# A nanobody against a loop and helix of a NUDIX hydrolase

An isoleucine in a loop of the target, a NUDIX hydrolase from Alphaproteobacteria, lay at the heart of this site, ringed by side chains of the starting nanobody. The structures and binding effects described here were all predicted by a model, and none is an experimental result.

Target sequence: MASQETFVAQSGIIPYRNKGKDLEVLLITSVGSSRWILPKGHIEDGMSPRESATKEALEEAGVNGTVSTKKIGDYTYSKKEKKNGPIYKVDIYAMHVNFELEIWPEEGERRRKWMPIQEAIKSVNEKGLRSVIRHFSELMGK

Starting nanobody: QVQLVESGGGLVQAGGSLRLSCAASGSTGSPYVEGWYRQAPGKQRELVAAIKNNGYIKYADSVKGRFTLSRDNAKNTVYLQMNSLKPEDTAVYYCNVISEFLYWGQGTQVTVSS

In silico complex, binder last:
């Protein structure tokens, strides 16, 4: 079994809000398969992972807010491709959402939905992503 | 450092018109979305009108048929023509640009008297 020695670097955001005592997170659908995911993308030249993740949350999910200074977790995934496709590593930062835009770059291309965090965990198919959301739930005491 | 500067606000009688302008003090890059939000006292900031880089324009239902958004590409300026103004249009109007970053103007007051 050939191992991947390098990852394609990505970063993303787990957008969250407190609704009373409940913790909610914002998920978006992937364009191709309409699976529930977090906003994420490749880290652009000249940007830190945190900055790039913030840009992806704005472009893909139409949200902005206060972003954690350090990543809260990461996960890997691979796309369904022929053998030897790249493995992606996604650094995840937490964003306390301050504002939701009503029109944003990828509006209409993706759905977005606030979910209680336990529902979000159940809604995500990608095992690594689910683990990151579960870890965030534990960090927030929920 | 980029700043968005709104102009054209003020006091106007109901039924009147105002034209808002938004210009950048520097480069916002290649905007994906440009437009206007407004915020009345005690309310959340809400969309008024915005244009995407593909030409699609979205209006809030409350302003359709009365407000017209336009863009002057040569001046890199976005305009909001507001006709048939109503007291409920009273708010601070904010220019908004989405490019690589989210930009907001400082806001311009529009007051519509009955």
């Amino acid at each position: 079994m050939a191992s991947q020695e390098t990852f394609v670097a990505q970063s993303g955001i787990i957008p969250y809000r407190n609704k009373g005592k409940d913790l909610e997170v914002l998920l978006i659908t992937s364009v191709g398969s309409s699976r529930w995911i977090l906003p994420k993308g490749h880290i652009e030249d000249g940007m830190s992972p945190r900055e790039s993740a913030t840009k992806e949350a704005l472009e893909e999910a139409g949200v902005n807010g206060t972003v954690s200074t350090k990543k809260i977790g990461d996960y890997t995934y691979s796309k369904k491709e022929k053998k030897n496709g790249p493995i992606y590593k996604v650094d995840i930062y937490a964003m306390h959402v301050n504002f939701e835009l009503e029109i944003w770059p990828e509006e209409g291309e993706r759905r977005r939905k606030w979910m209680p965090i336990q529902e979000a965990i159940k809604s995500v198919n990608e095992k690594g992503l689910r683990s990151v959301i579960r870890h965030f739930s534990e960090l927030m005491g929920k | 450092q980029v700043q968005l500067v709104e102009s054209g606000g003020g006091l106007v009688q109901a039924g009147g018109s105002l034209r808002l302008s938004c210009a950048a003090s520097g480069s916002t890059g290649s905007p994906y979305v440009e437009g206007w939000y407004r915020q009345a006292p005690g309310k959340q900031r809400e969309l008024v009108a915005a244009i995407k880089n593909n030409g699609y324009i979205k209006y809030a239902d409350s302003v359709k048929g009365r407000f017209t958004l336009s863009r002057d590409n040569a001046k890199n300026t976005v305009y909001l023509q507001m006709n048939s103004l109503k007291p409920e249009d009273t708010a601070v109007y904010y220019c908004n640009v989405i490019s690589e970053f989210l930009y907001w103007g400082q806001g311009t007051q529009v007051t519509v008297s009955s």

Numbering runs sequentially along each chain, without an antibody scheme. The isoleucine was target I103, in a loop stretch from L101 to E107. The site also took in helical E51, K55, L58 and E59, loop residue M47, and strand residues N64 and F99. The binder's CDR1 and CDR2 met the loop, its framework covered F99 to I103, and CDR3 reached toward the helix. Every swap was made in the binder, on the running best at the time.

## Along the target's I103 loop

The first mutant, I to E at position 98, ranked far lower than the start. Binder I98 in CDR3 had rested against target L58, L101, W104 and P105, and with glutamate the model found no reliable binding arrangement. Burying a charge among such nonpolar groups was probably too costly.

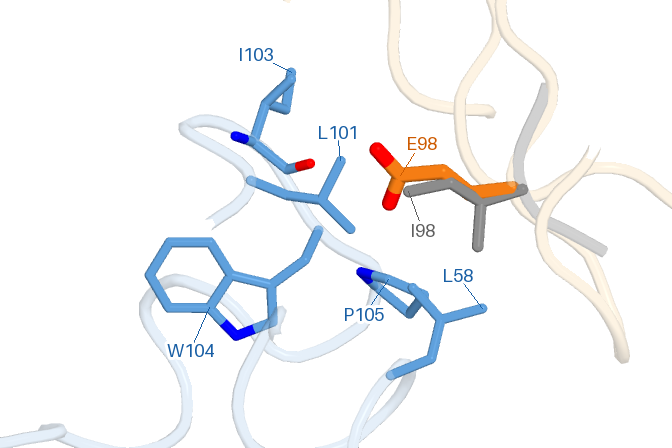
I to E at position 98 beside target L58, L101, I103, W104 and P105, with the old side chain gray, the new one orange and target residues blue. Here and below, any dashes link polar atoms that lie close in one sampled model; a bond that most other predictions lack is treated as absent in the text.

Predicted affinity increased with Y to K at position 32 and E to M at position 34, both in CDR1, and this mutant became the running best. Binder K32 kept the tyrosine's contact with target P105 and added a salt bridge to E59, although it also approached the like-charged K55. Position 34 made no lasting target contact with either residue. The bridge may have helped, but so might the loss of the acid at 34.

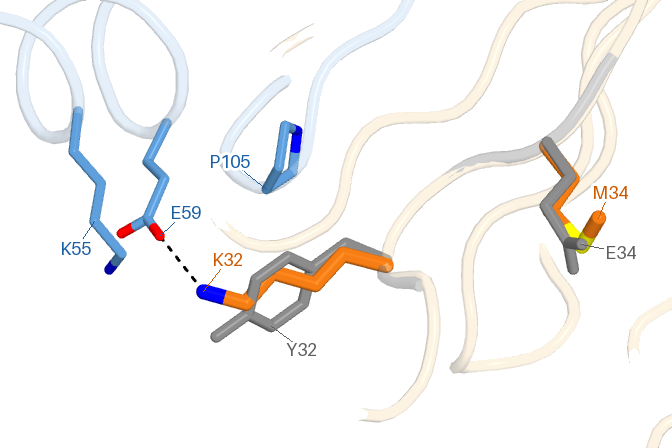
Y to K at position 32 and E to M at position 34, with target K55, E59 and P105.

K to N at position 52, together with I to F at position 98, was disfavored. In CDR2, N52 kept the lysine's hydrogen bonds to the backbone of target P105 and E107 and added one to W104, but left I103. Binder F98 held target L58 and P105 while losing L101 and W104. The nanobody shifted, bringing its N54 and Y56 onto target E107, while its V33 left I103 and its Y37 left F99 and L101. The new polar contacts apparently did not repay the lost nonpolar ones.

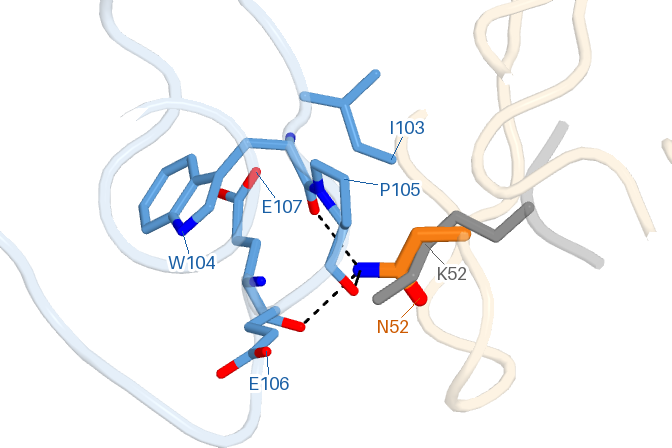
K to N at position 52, with target I103, W104, P105, E106 and E107.

A to H at position 50 caused a large decrease in predicted affinity. The small CDR2 alanine had sat directly against target I103, and the mutant could not be placed with confidence. There was probably no room for a ring.

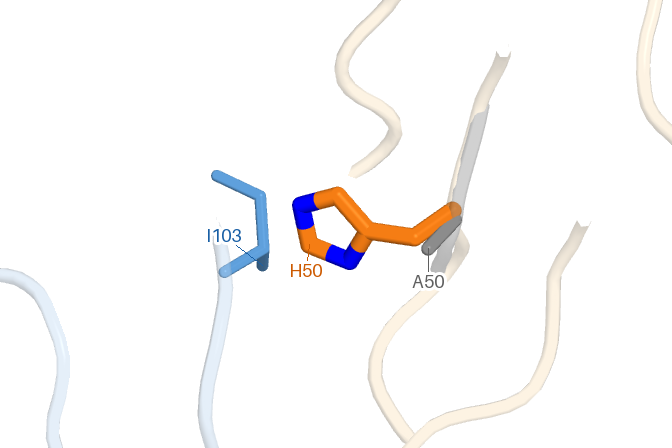
A to H at position 50, with target I103.

The mutant combining V to T at position 33 with I to G at position 98 ranked much lower. Binder T33 in CDR1 retained target W104 and P105 but lost I103, and G98 kept none of the isoleucine's contacts. Both swaps removed nonpolar surface, a plausible cause, though their shares could not be separated.

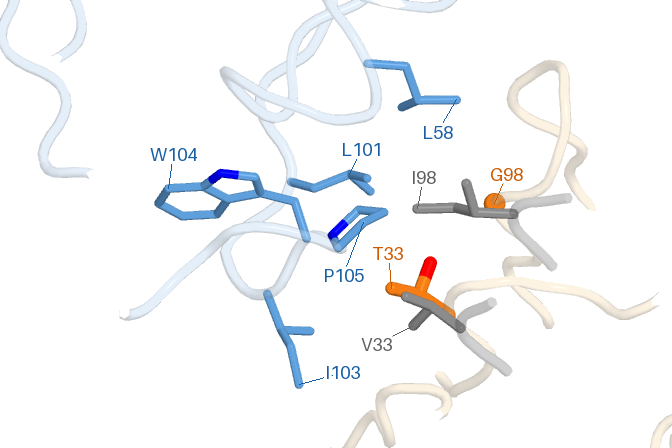
V to T at position 33 and I to G at position 98, with target L58, L101, I103, W104 and P105.

## Within CDR2

N to S at position 54 left predicted affinity about the same, and the running best was retained. Neither small polar side chain engaged the target consistently.

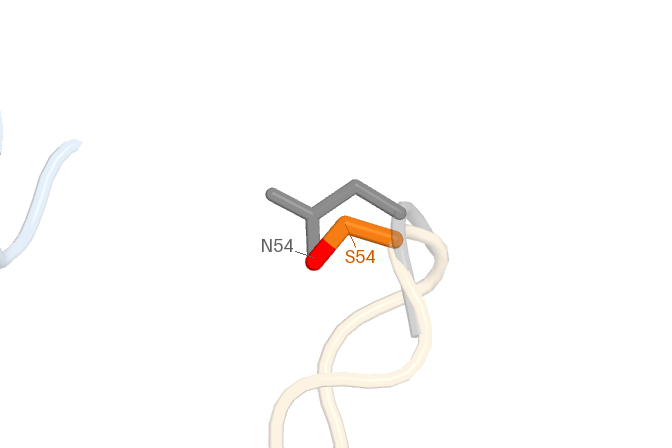
N to S at position 54, with no target residue near enough to draw.

With I to M at position 51, the ranking was essentially unchanged, and the swap was not kept. Binder I51 had only grazed target I103, and methionine made no stable contact, so little seemed to be at stake.

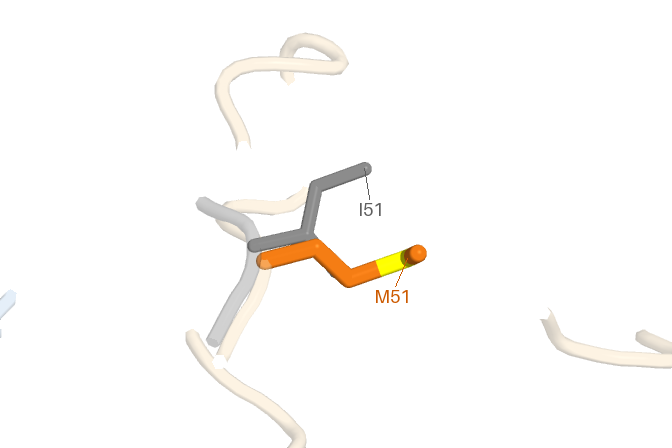
I to M at position 51, with no target residue near enough to draw.

## Between the helix and the loop

The calculation favored E to P at position 100, which joined the running best. Both residues at this CDR3 position lay against target K55, but with proline the neighboring binder F101 gained contacts with target E51 and K55. Binder K32 no longer crowded K55, while V33 lost target I103. Proline restricts the backbone and may have held CDR3 in a shape that presented F101 to the helix. Removing an acid from an acid-rich neighborhood could also have helped.

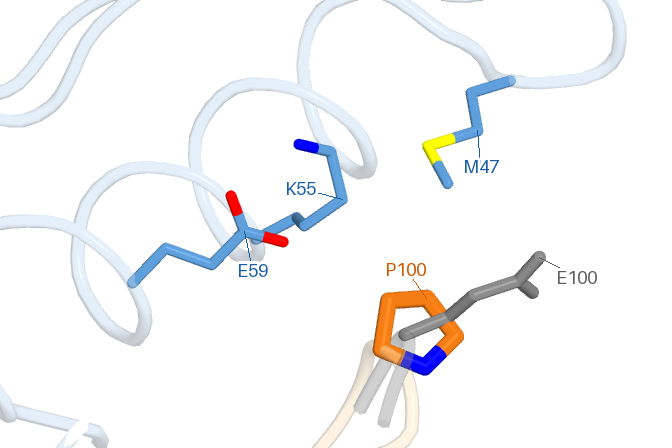
E to P at position 100, with target M47, K55 and E59.

P to I at position 31 plus V to L at position 33 ranked higher, and both were carried forward. Position 31 in CDR1 had no regular target contact before or after. Where valine had touched target W104 and P105, the longer leucine touched I103 and W104. Framework L47 also regained its contact with I103 and its backbone hydrogen bond to target E102. Binder K32 lost its bridge to E59, and F101 left K55. Better coverage of I103 may have outweighed these losses, although a change in CDR1 shape from position 31 could have contributed.

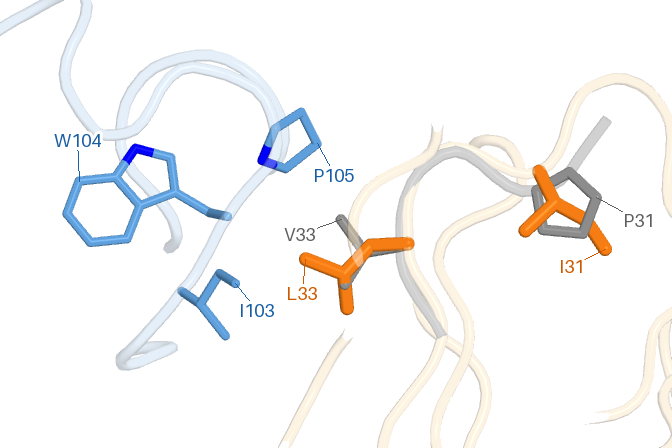
V to L at position 33 and P to I at position 31, with target I103, W104 and P105.

## CDR3 and the helix face

Predicted affinity fell sharply with L to Y at position 102. Binder L102 had nestled against target L58 and N64, whereas tyrosine kept L58, left N64 and reached F99 and L101. Framework Y37 lost both its contact with target L101 and its hydrogen bond to the E102 backbone. The larger ring seemed to intrude on a surface that Y37 already covered.

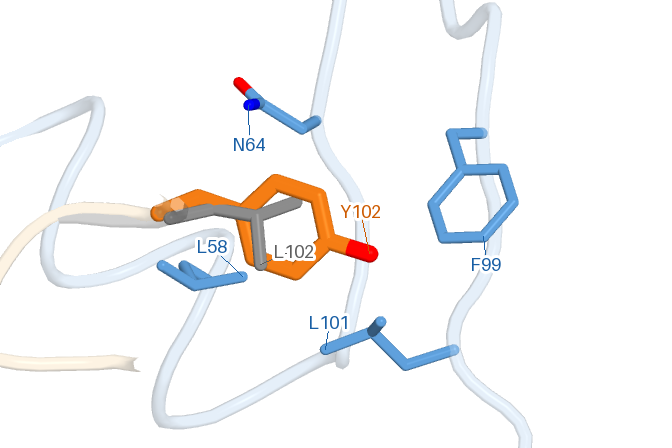
L to Y at position 102, with target L58, N64, F99 and L101.

Y to I at position 56 with F to K at position 101 ranked lower. In CDR2, Y56 had leaned on target I103, which isoleucine only brushed. Binder F101 had covered target M47 and E51, but lysine merely skimmed L58 and formed no salt bridge with E51. Binder K58 also lost its bridge to target E107. Losing either broad aromatic face could explain the result.

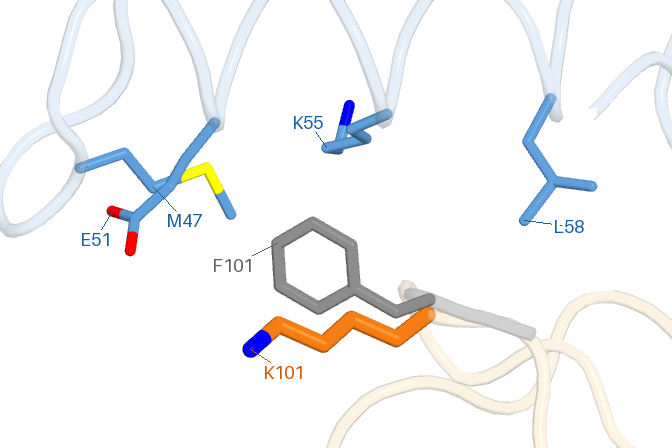
F to K at position 101, with target M47, E51, K55 and L58.

The calculation strongly disfavored I to L at position 98 paired with F to D at position 101. Leucine preserved the contacts with target L58 and P105, while aspartate lost M47 and E51 and found no replacement. Binder L33 left target W104, and binder L102 traded target N64 for L101. An acid near E51 was the more obvious suspect, but leucine's different branching may also have disturbed the fit.

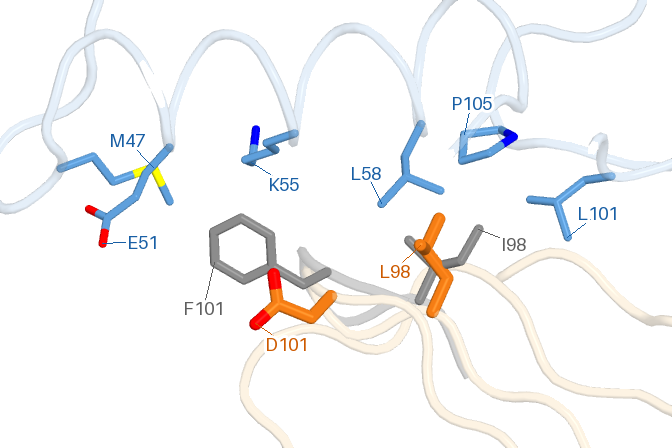
I to L at position 98 and F to D at position 101, with target M47, E51, K55, L58, L101 and P105.

## CDR1 and CDR3

T to I at position 28 made no appreciable difference to predicted affinity and was not adopted. This CDR1 position had no persistent target contact in either form.

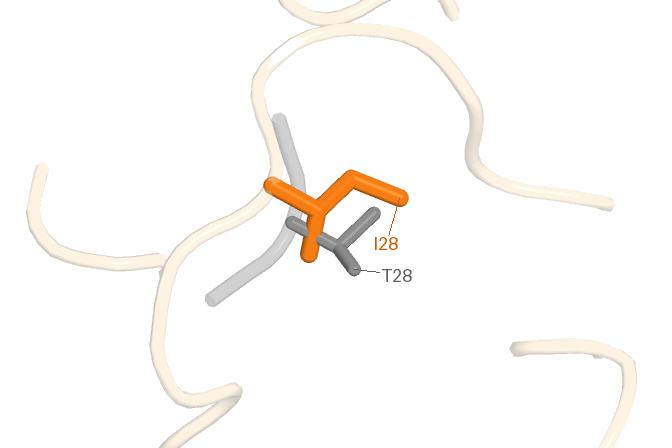
T to I at position 28, with no target residue near enough to draw.

A far lower ranking followed L to Y at position 33 and F to G at position 101. Binder Y33 kept target I103 but lost W104, and G101 gave up M47 and E51 for a faint touch on L58. Binder L47 lost its hydrogen bond to target E102, and binder K58 its bridge to E107. The tyrosine may have been too bulky, the glycine too small and flexible, or both.

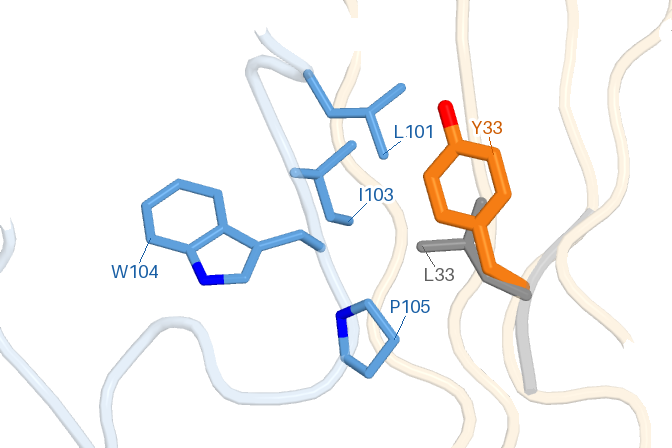
L to Y at position 33, with target L101, I103, W104 and P105.

P to R at position 100 with L to V at position 102 decreased predicted affinity greatly. Arginine lay against target M47 instead of K55, and binder F101 lost M47 and E51. Valine kept the leucine's contacts with target L58 and N64. Binder K32 recovered its bridge to E59 and I98 regained target L101, without rescuing the mutant. The pattern suggested that F101 had been displaced, though neither swap was tested alone.

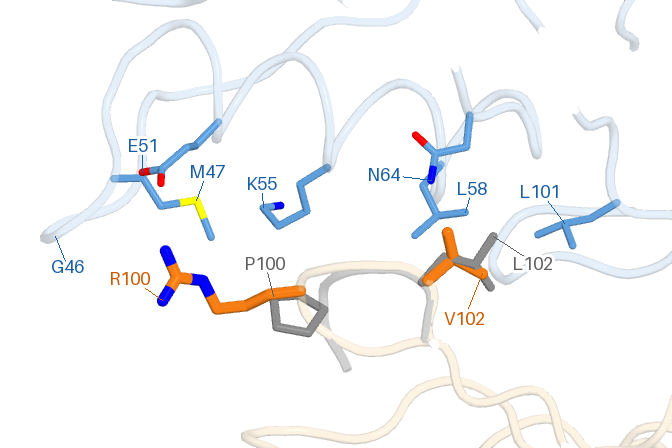
P to R at position 100 and L to V at position 102, with target G46, M47, E51, K55, L58, N64 and L101.

## The whole interface

The overall best carried I31, K32, L33, M34 and P100. It ranked far higher than the start, and its interface was predicted with confidence.

Final nanobody: QVQLVESGGGLVQAGGSLRLSCAASGSTGSIKLMGWYRQAPGKQRELVAAIKNNGYIKYADSVKGRFTLSRDNAKNTVYLQMNSLKPEDTAVYYCNVISPFLYWGQGTQVTVSS

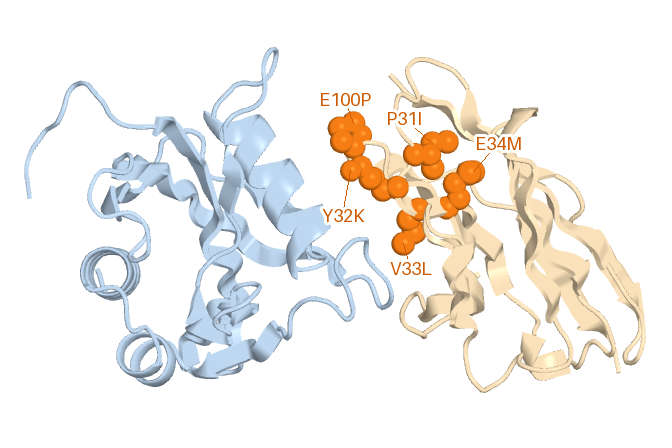
The whole final complex, with the target pale blue, the binder pale orange and side chains that differ from the start as orange spheres.

Around target I103, the predictions favored a snug, largely nonpolar surround: small A50, aliphatic L33 and aromatic Y56, with L47 alongside. Binder Y37, L47, K52 and K58 hydrogen-bonded to the target loop's backbone, K58 paired with E107, and framework Y37, R45 and W104 covered target F99. Of these polar and framework partners, only K52 was swapped.

Toward the helix, the favored CDR3 had isoleucine at 98 against target L58 and P105, proline at 100 against K55, phenylalanine at 101 over M47 and E51, and leucine at 102 against L58 and N64. The salt bridge from binder K32 to target E59 appeared dispensable, and the swaps tried at 28, 51 and 54 mattered little.

The clearest things to avoid, each disfavored as a single swap, were an acid at 98 and a bulky ring at 50 or 102. Every mutant that replaced I98 or F101 also ranked lower, though mostly with a second swap present. The predictions favored keeping these nonpolar side chains in place and sized to the space available.